A nanobody against an S-layer protein C-terminal domain-containing protein

The starting design was a 115-residue nanobody that sat with its three CDR loops against a patch of strand and helix. Its target was an S-layer protein C-terminal domain-containing protein from the candidate bacterial phyla, possibly just one domain of it. All structures and binding effects described here were computed, and none was measured.

Target sequence: MSRYFDLHTTVLIVVGHGILPEEEDRPIAYDLKREVNRRGGTSEGHTAVVVTDVWLLNNELGEFFPAIAIGGPGVNALTAQMYEELDIAYSRDQRVFVQVGTDSKRAALWGMDQTTTREAVDVFVKDGLLERFLELVWRRA

Starting nanobody: QVQLVESGGALVQPGGSLRLSCAASGFSVLFYDMRWYRQAPGKEREWVAGMKSLGGGTSYEDSVKGRFTISRDDARNTVYLQMNSLKPEDTAVYYCNVKMSDDYWGQGTQVTVSS

Computed backbone of the complex, before any changes:
């Protein structure tokens, strides 16, 4: 089944489906995909795939996949579903939000615009939060 | 913005107990490694205790093992240092620390153990 993602090895990076998130957030999502791939083992099948919020939410298995939403609740429907329940690991001036589940394999990385959304992703990577997320997804001990 | 505010430092007699608090803002103490350091007059700042993120465990400098306990309250976003069996050698300014891409420090709180 080459079209099915393995929920133990694949991280979905989820962007909003509109014109602005496609132009502003998708490039950030590909930067994060590179960071995930750098930390994964090719022989273990560890990978990231960039998908839209619409694709994920219309997928019957979508709720079971590890997912990182990029973009705020106004432009990303997955963020909109999660942002009130996810713990805030880091925030700056109500403009940058890094939210990470403790028991769920979900995160939301967002700001008020492209620049602050990129800052959220940079914090997630630089502060080691990505590594901790991937340890949960990939269960490295 | 990241801020750490220590409190609870006091003058206590040898053998006494004291609980220090570190209130954090701008981040969640659950998601970051939190540490206590101390600095006595004329000496270098030294590590005292640490707590790893997401329940990853605690560690202590040898001279405080069994006497000091680091803990956190996620609801209050606060890290504590419970100090028992205090000795004059424990006299110092105690600092809370979080390591992100940079180190962040609080202002410190003075603990004095004297007869």
């Amino acid at each position: 089944m080459s079209r099915y993602f393995d929920l133990h090895t694949t991280v979905l990076i989820v962007v909003g489906h509109g014109i602005l998130p496609e132009e502003e957030d998708r490039p950030i999502a590909y930067d994060l995909k590179r960071e995930v791939n750098r930390r994964g083992g090719t022989s273990e099948g560890h990978t990231a795939v960039v998908v839209t919020d619409v694709w994920l939410l219309n997928n019957e298995l979508g709720e079971f996949f590890p997912a990182i939403a990029i973009g705020g609740p106004g432009v990303n429907a997955l963020t909109a579903q999660m942002y009130e329940e996810l713990d805030i690991a880091y925030s700056r001036d109500q403009r940058v939000f890094v939210q990470v589940g403790t028991d769920s394999k979900r995160a939301a990385l967002w700001g008020m615009d492209q620049t602050t959304t990129r800052e959220a992703v940079d914090v997630f990577v630089k502060d080691g939060l990505l590594e901790r997320f991937l340890e949960l997804v990939w269960r490295r001990a | 913005q990241v801020q750490l505010v220590e409190s609870g430092g006091a003058l206590v007699q040898p053998g006494g107990s004291l609980r220090l608090s570190c209130a954090a803002s701008g981040f969640s103490v659950l998601f970051y490694d939190m540490r206590w350091y101390r600095q006595a007059p004329g000496k270098e700042r030294e590590w005292v205790a640490g707590m790893k993120s997401l329940g990853g465990g605690t560690s202590y400098e040898d001279s405080v093992k069994g006497r000091f306990t680091i803990s956190r309250d996620d609801a209050r976003n606060t890290v504590y240092l419970q100090m028992n069996s205090l000795k004059p050698e424990d006299t110092a300014v105690y600092y809370c620390n979080v390591k992100m891409s940079d180190d962040y420090w609080g202002q410190g709180t003075q603990v004095t153990v004297s007869s």

Numbering runs sequentially along each chain, without an antibody scheme. CDR1 followed a target strand, with Gly26 and Ser28 making backbone hydrogen bonds to the target's Ser91 and Ala89, Phe27 resting on its Tyr90, and Phe31 lying across the neighboring surface. Ser53 and Leu54 of CDR2 met the target's Arg132. The nanobody's Tyr32, Met100 and Ser101 gathered around Asp127 on a target helix. Each variant was compared with the parent sequence, meaning the best design up to that point.

The first variant combined G26E and F31Y, and it ranked higher. Glu26 kept the backbone bond to the target's Ser91 and added hydrogen bonds to the main chain of Arg92 and Asp93, despite bringing its charge close to that aspartate. Tyr31 preserved most of the phenylalanine's packing, including on the target's Ala89 and Val100, while gaining hydrogen bonds to Asp87 and the backbone of Thr102. A ring with a polar tip plausibly suits a greasy patch with a polar rim, though the two mutations shared the credit. Both were carried forward.

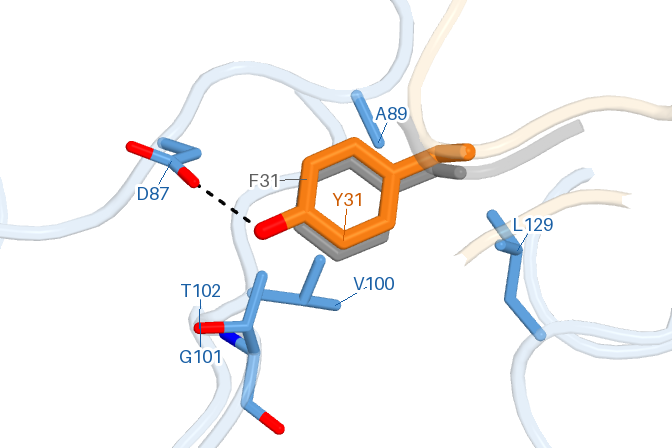
F31Y among the target's Asp87, Ala89, Val100 and Thr102, with the old side chain gray, the new one orange and target residues blue. Dashes in these pictures mark polar contacts in a single prediction; only those that persist from model to model count as bonds in the text.

Y31L with S101A came out far behind in the prediction. The complex could not be placed with confidence, so there were no new contacts to read. Leucine lacks the ring and hydroxyl that Tyr31 had used around the target's Asp87, which seems a likelier cause than trimming the nanobody's Ser101, whose bond to Asp127 ran through backbone.

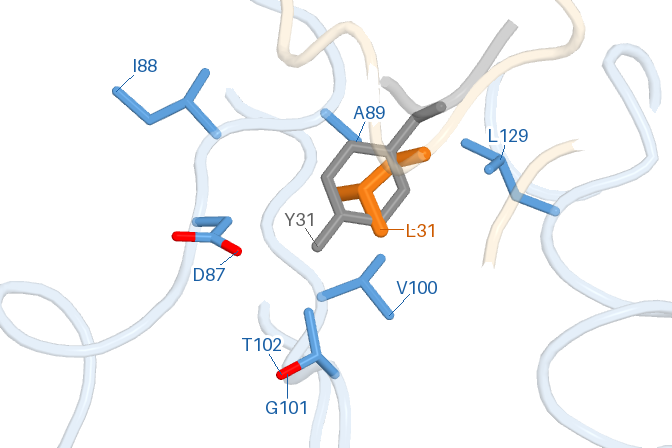
Y31L with the target's Asp87, Ala89, Val100 and Thr102.

The predicted effect of S53Q, in CDR2, was negative. Serine had hydrogen-bonded to the target's Arg132, whereas glutamine only leaned against it. The longer side chain probably put its polar group out of position.

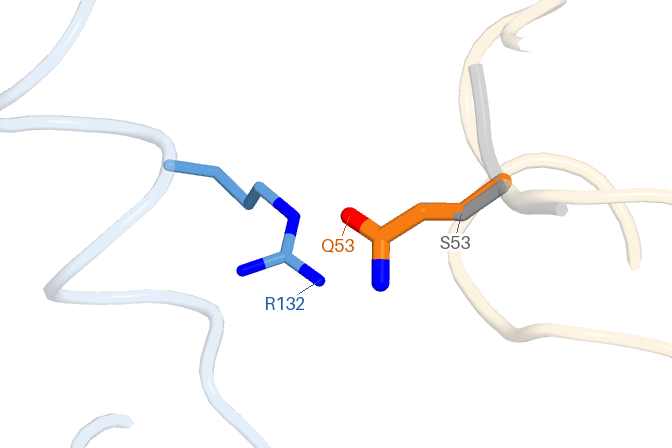
S53Q beside the target's Arg132.

Back in CDR1, S28G ranked lower. Glycine retained the backbone bond to the target's Ala89 but no longer packed against it, and the nanobody's Tyr31 lost its bond to the main chain of Thr102. Even a small side chain here may help steady the loop.

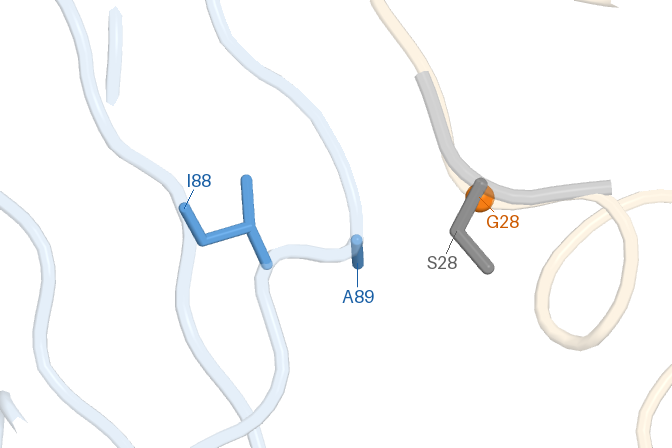
S28G next to the target's Ile88 and Ala89.

G55D was predicted to stabilize the complex and joined the parent sequence. Neither glycine nor aspartate at this CDR2 position made lasting contact with the target, although the nanobody's Leu30 now packed on the target's Thr102. The contacts left the gain largely unexplained; an effect on loop shape is one possibility.

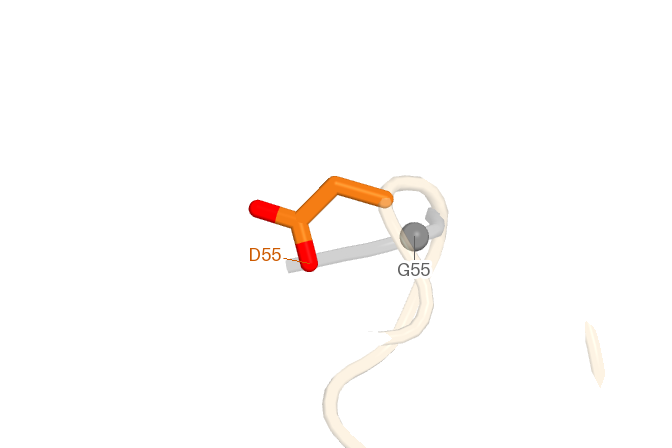
G55D, with no target residue near enough to draw.

Next, E26Q was expected to hurt. Glutamine removed the like-charge pairing with the target's Asp93 and kept the hydrogen bonds to the Ser91 and Asp93 backbone, but gave up packing on Ser91 and Arg92. The nanobody's Phe27 also came off Tyr90 and its Gln1 lost a bond to Asp93, while Leu54 picked up Thr102. Perhaps the charge was useful near the target's Arg92; in any case, relieving an apparent repulsion did not pay.

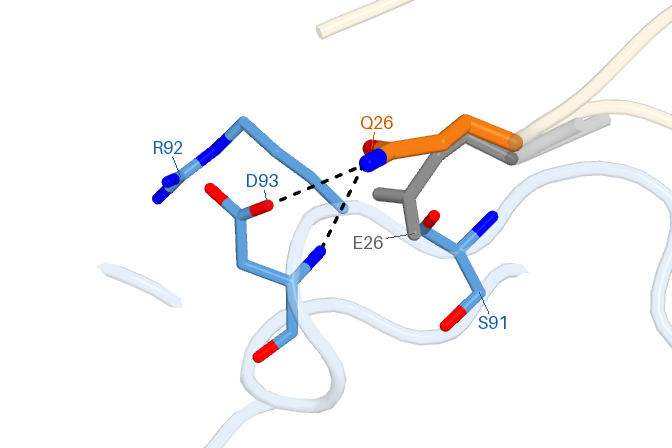
E26Q alongside the target's Ser91, Arg92 and Asp93.

A variant carrying G57T, M100H and S101Y came out ahead in the prediction. Thr57, in CDR2, stayed clear of the target, as the glycine had. In CDR3, Met100 had by then been packing only on the target's Tyr90, whereas histidine hydrogen-bonded to Tyr90 and Asp127 and packed on both, along with Val123. Tyr101 kept the serine's backbone bond to Asp127, spread over the target's Asp122, Val123 and Lys126, and bonded to the Val123 main chain. Fuller coverage of the helix by polar rings probably outweighed the loss of Tyr31's contact with the target's Leu129 and Gln1's intermittent bond to Asp93. All three mutations were kept, with their individual shares unresolved.

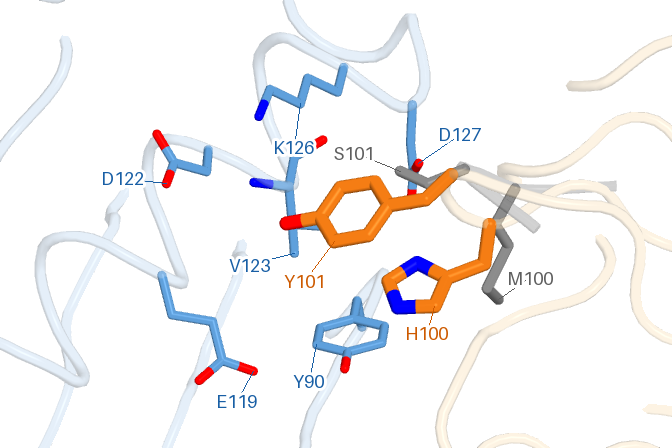
S101Y and M100H with the target's Tyr90, Asp122, Val123, Lys126 and Asp127.

Together, E26G, H100M and Y101G ranked far lower. Gly26 held the target's Ser91 but not the Asp93 backbone. The nanobody's Met100 touched only Tyr90, and its Gly101 scarcely reached Lys126 and Asp127. Both ends of the interface thinned at once, so no single mutation could be blamed.

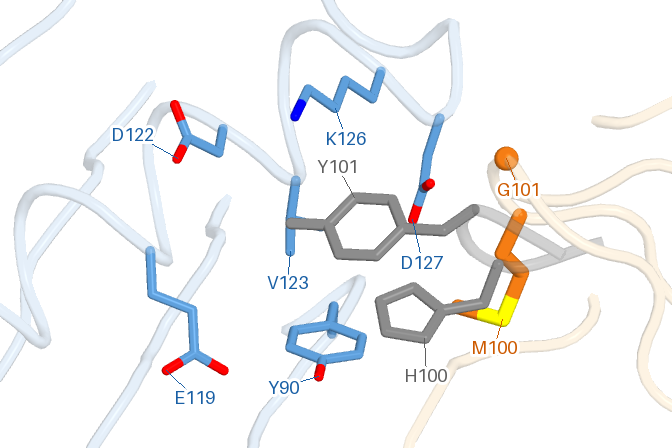
Y101G and H100M near the target's Tyr90, Val123, Lys126 and Asp127.

For E26I, Y32D and Y101N, the predicted effect was strongly negative, and no reliable binding geometry emerged. Tyr32 had hydrogen-bonded to the target's Asp127 and packed on Leu129, so an aspartate there would set acid against acid. Isoleucine could not replace Glu26's side-chain hydrogen bonding, and asparagine offers much less surface to the helix than Tyr101 did. Any of these could have contributed.

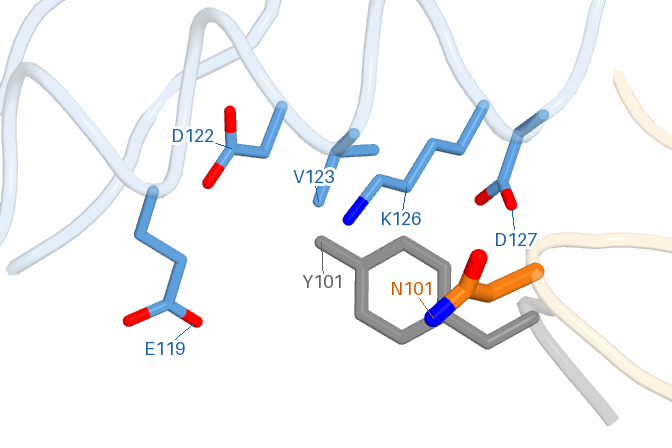
Y101N laid onto the earlier design's pose, by the target's Asp122, Val123, Lys126 and Asp127.

E26G, D55G and Y101S restored three starting residues and were expected to hurt considerably. Gly26 again lacked the bond to the target's Asp93 backbone, Gly55 made no lasting contact, and Ser101 only grazed Lys126 and Asp127. The nanobody's Tyr31 also lost its packing on the target's Gly101. His100 and Thr57 were still present, but were evidently not enough to sustain the parent's predicted binding.

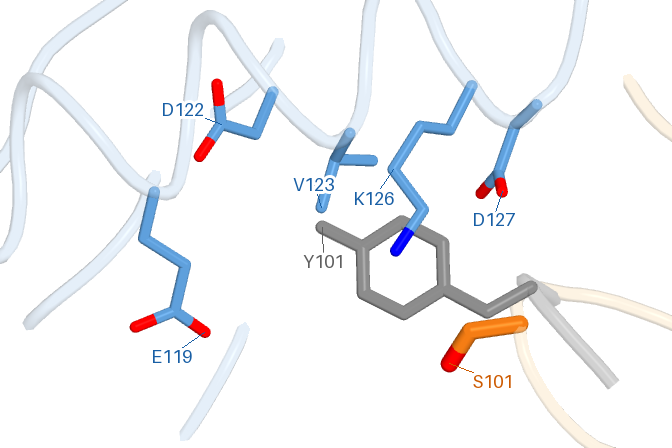
Y101S opposite the target's Asp122, Val123, Lys126 and Asp127.

The combination of S28V, K99S and Y101R fell far behind in the prediction. With the pose uncertain, only the parent's contacts offered clues. Branched valine might crowd the backbone pairing with the target's Ala89, and arginine would replace a flat ring with a flexible positive charge beside the target's Lys126. The nanobody's Lys99 had only brushed Asp127, though its charge could still have mattered.

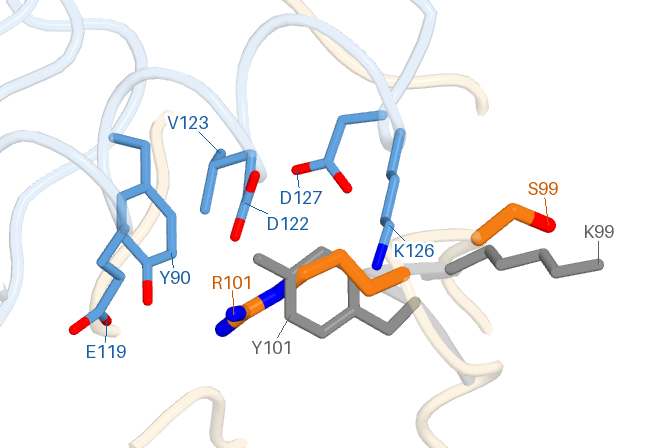
Y101R and K99S with the target's Tyr90, Asp122, Val123, Lys126 and Asp127.

S53N, L54H and Y101L were predicted to destabilize the complex markedly. The target's Arg132 remained engaged, through a backbone bond with Asn53, a hydrogen bond with His54 and a new backbone bond with Leu30. However, His54 lacked the leucine's packing on the target's Thr102, and Tyr31 let go of the target's Gly101 and Thr102. Leu101 still touched Val123 and Lys126 but missed Asp122 and the bond to the Val123 main chain. New bonds to the arginine apparently could not offset these losses.

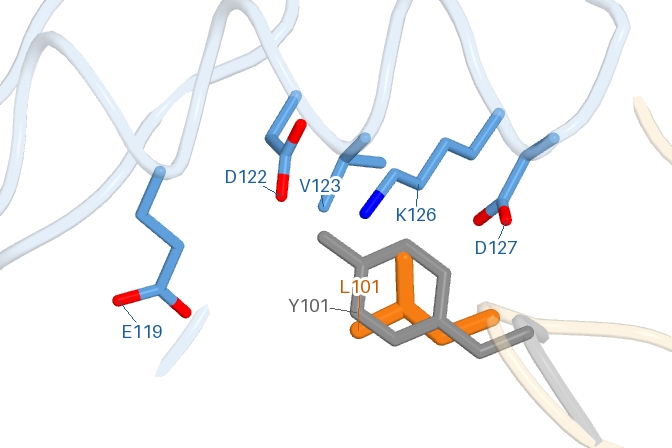
Y101L against the target's Asp122, Val123, Lys126 and Asp127.

With E26M, F27Y and L54V, the design ranked much lower. Met26 packed on the target's Tyr90 and Arg92 but could not bond to the Asp93 backbone. Tyr27 sat on Tyr90 as phenylalanine had, and Tyr32 gained contact there too. The shorter Val54 kept Arg132 but lost Thr102, while Tyr31 slipped off the target's Gly101. Extra packing around Tyr90 seemed a poor exchange for what was lost.

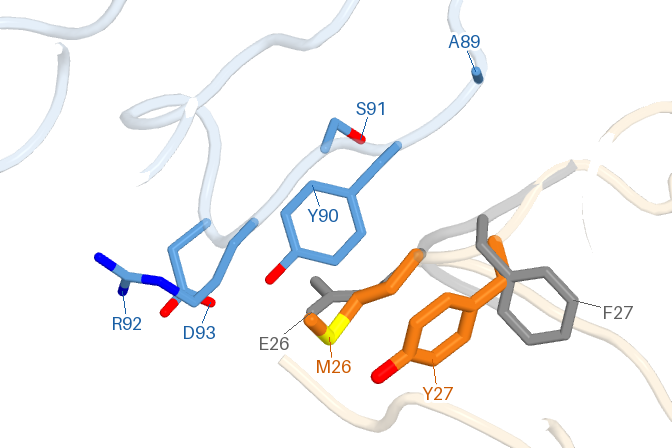
E26M and F27Y along the target's Ala89, Tyr90, Ser91, Arg92 and Asp93.

Y101L on its own had a negative predicted effect. Leucine kept the backbone bond to the target's Asp127 and packed on Lys126, but lost Asp122 and Val123. This isolated the value of the tyrosine, suggesting that hydrophobic bulk could not stand in for its ring and hydroxyl. The drop was smaller than when S53N and L54H accompanied it, implying that the CDR2 pair had carried its own cost.

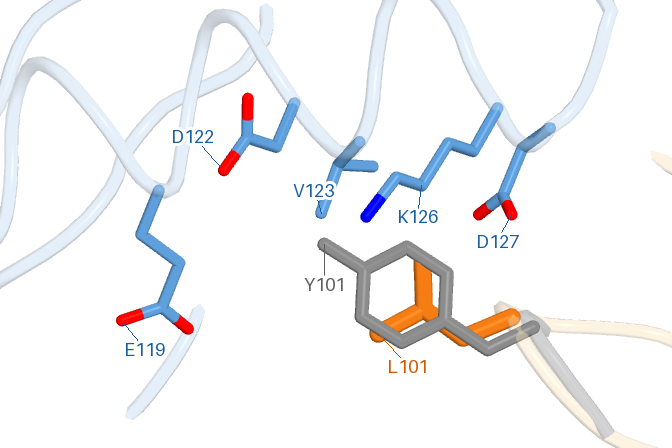
The single mutation Y101L with the target's Asp122, Val123, Lys126 and Asp127.

F27S, Y32T and Y101R together were expected to hurt badly. Prediction yielded no trustworthy arrangement of the two chains. The variant had shed three aromatic rings, which in the parent covered the target's Tyr90, its Asp127 and Leu129, and the helix around Val123. That combined loss of surface was a plausible cause.

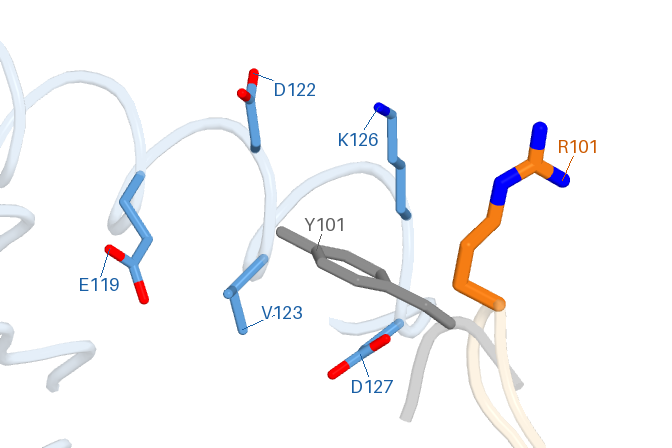
Y101R laid onto the earlier design's pose, near the target's Asp122, Val123, Lys126 and Asp127.

The variant with E26N, Y31G and Y101E ranked far lower, again without a well-defined pose. Glycine removed the whole side chain that had spanned the target's Asp87, Ala89 and Val100. Glutamate at the nanobody's position 101 would face the target's acidic Asp122 and Asp127, and Asn26 might fall short of the Asp93 backbone. These causes could not be separated.

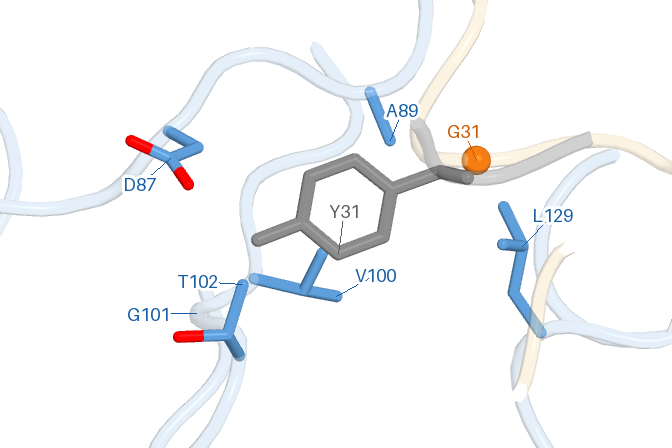
Y31G laid onto the earlier design's pose, with the target's Asp87, Ala89, Val100 and Thr102.

The best design overall was therefore the parent sequence carrying G26E, F31Y, G55D, G57T, M100H and S101Y. It ranked far higher than the start, and its interface was predicted with confidence.

Final nanobody: QVQLVESGGALVQPGGSLRLSCAASEFSVLYYDMRWYRQAPGKEREWVAGMKSLDGTTSYEDSVKGRFTISRDDARNTVYLQMNSLKPEDTAVYYCNVKHYDDYWGQGTQVTVSS

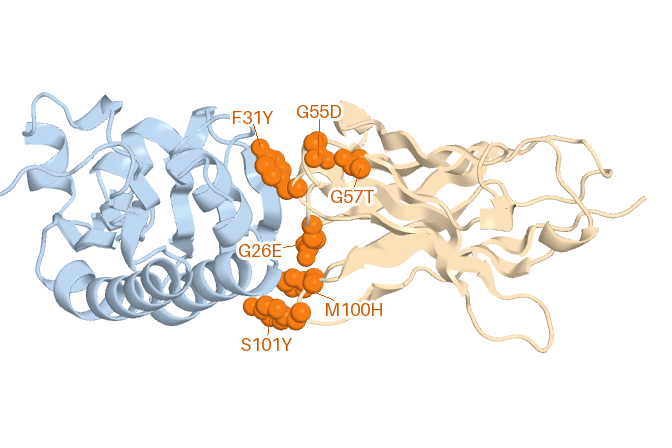
The whole final complex, with the target pale blue, the nanobody pale orange and side chains that differ from the start as orange spheres.

Against this target, the predictions favor a binder that pairs its backbone with the strand at Ala89 and Ser91 and covers the surfaces on either side with polar aromatic rings. In CDR1, that means glutamate at 26, serine at 28, and tyrosine at 31 reaching the target's Asp87 and Thr102. In CDR3, it means tyrosine at 101 along the target's Asp122, Val123 and Lys126, beside a histidine at 100 bridging Tyr90 and Asp127. The nanobody's Phe27 and Tyr32 complete the aromatic surface, although they, like Tyr31 and His100, were never changed alone.

The target's Arg132 appears best served by a short hydrogen-bonding serine at 53, with the nanobody's Leu54 packed alongside and its Asp33 forming a salt bridge. Aspartate is favored at 55 despite making no steady contact. The predictions argue against neutralizing Glu26, putting glycine at 28, lengthening Ser53 or trading Tyr101 for leucine. More tentatively, they also discourage stripping rings from CDR1 or pointing acidic side chains at the target's Asp127.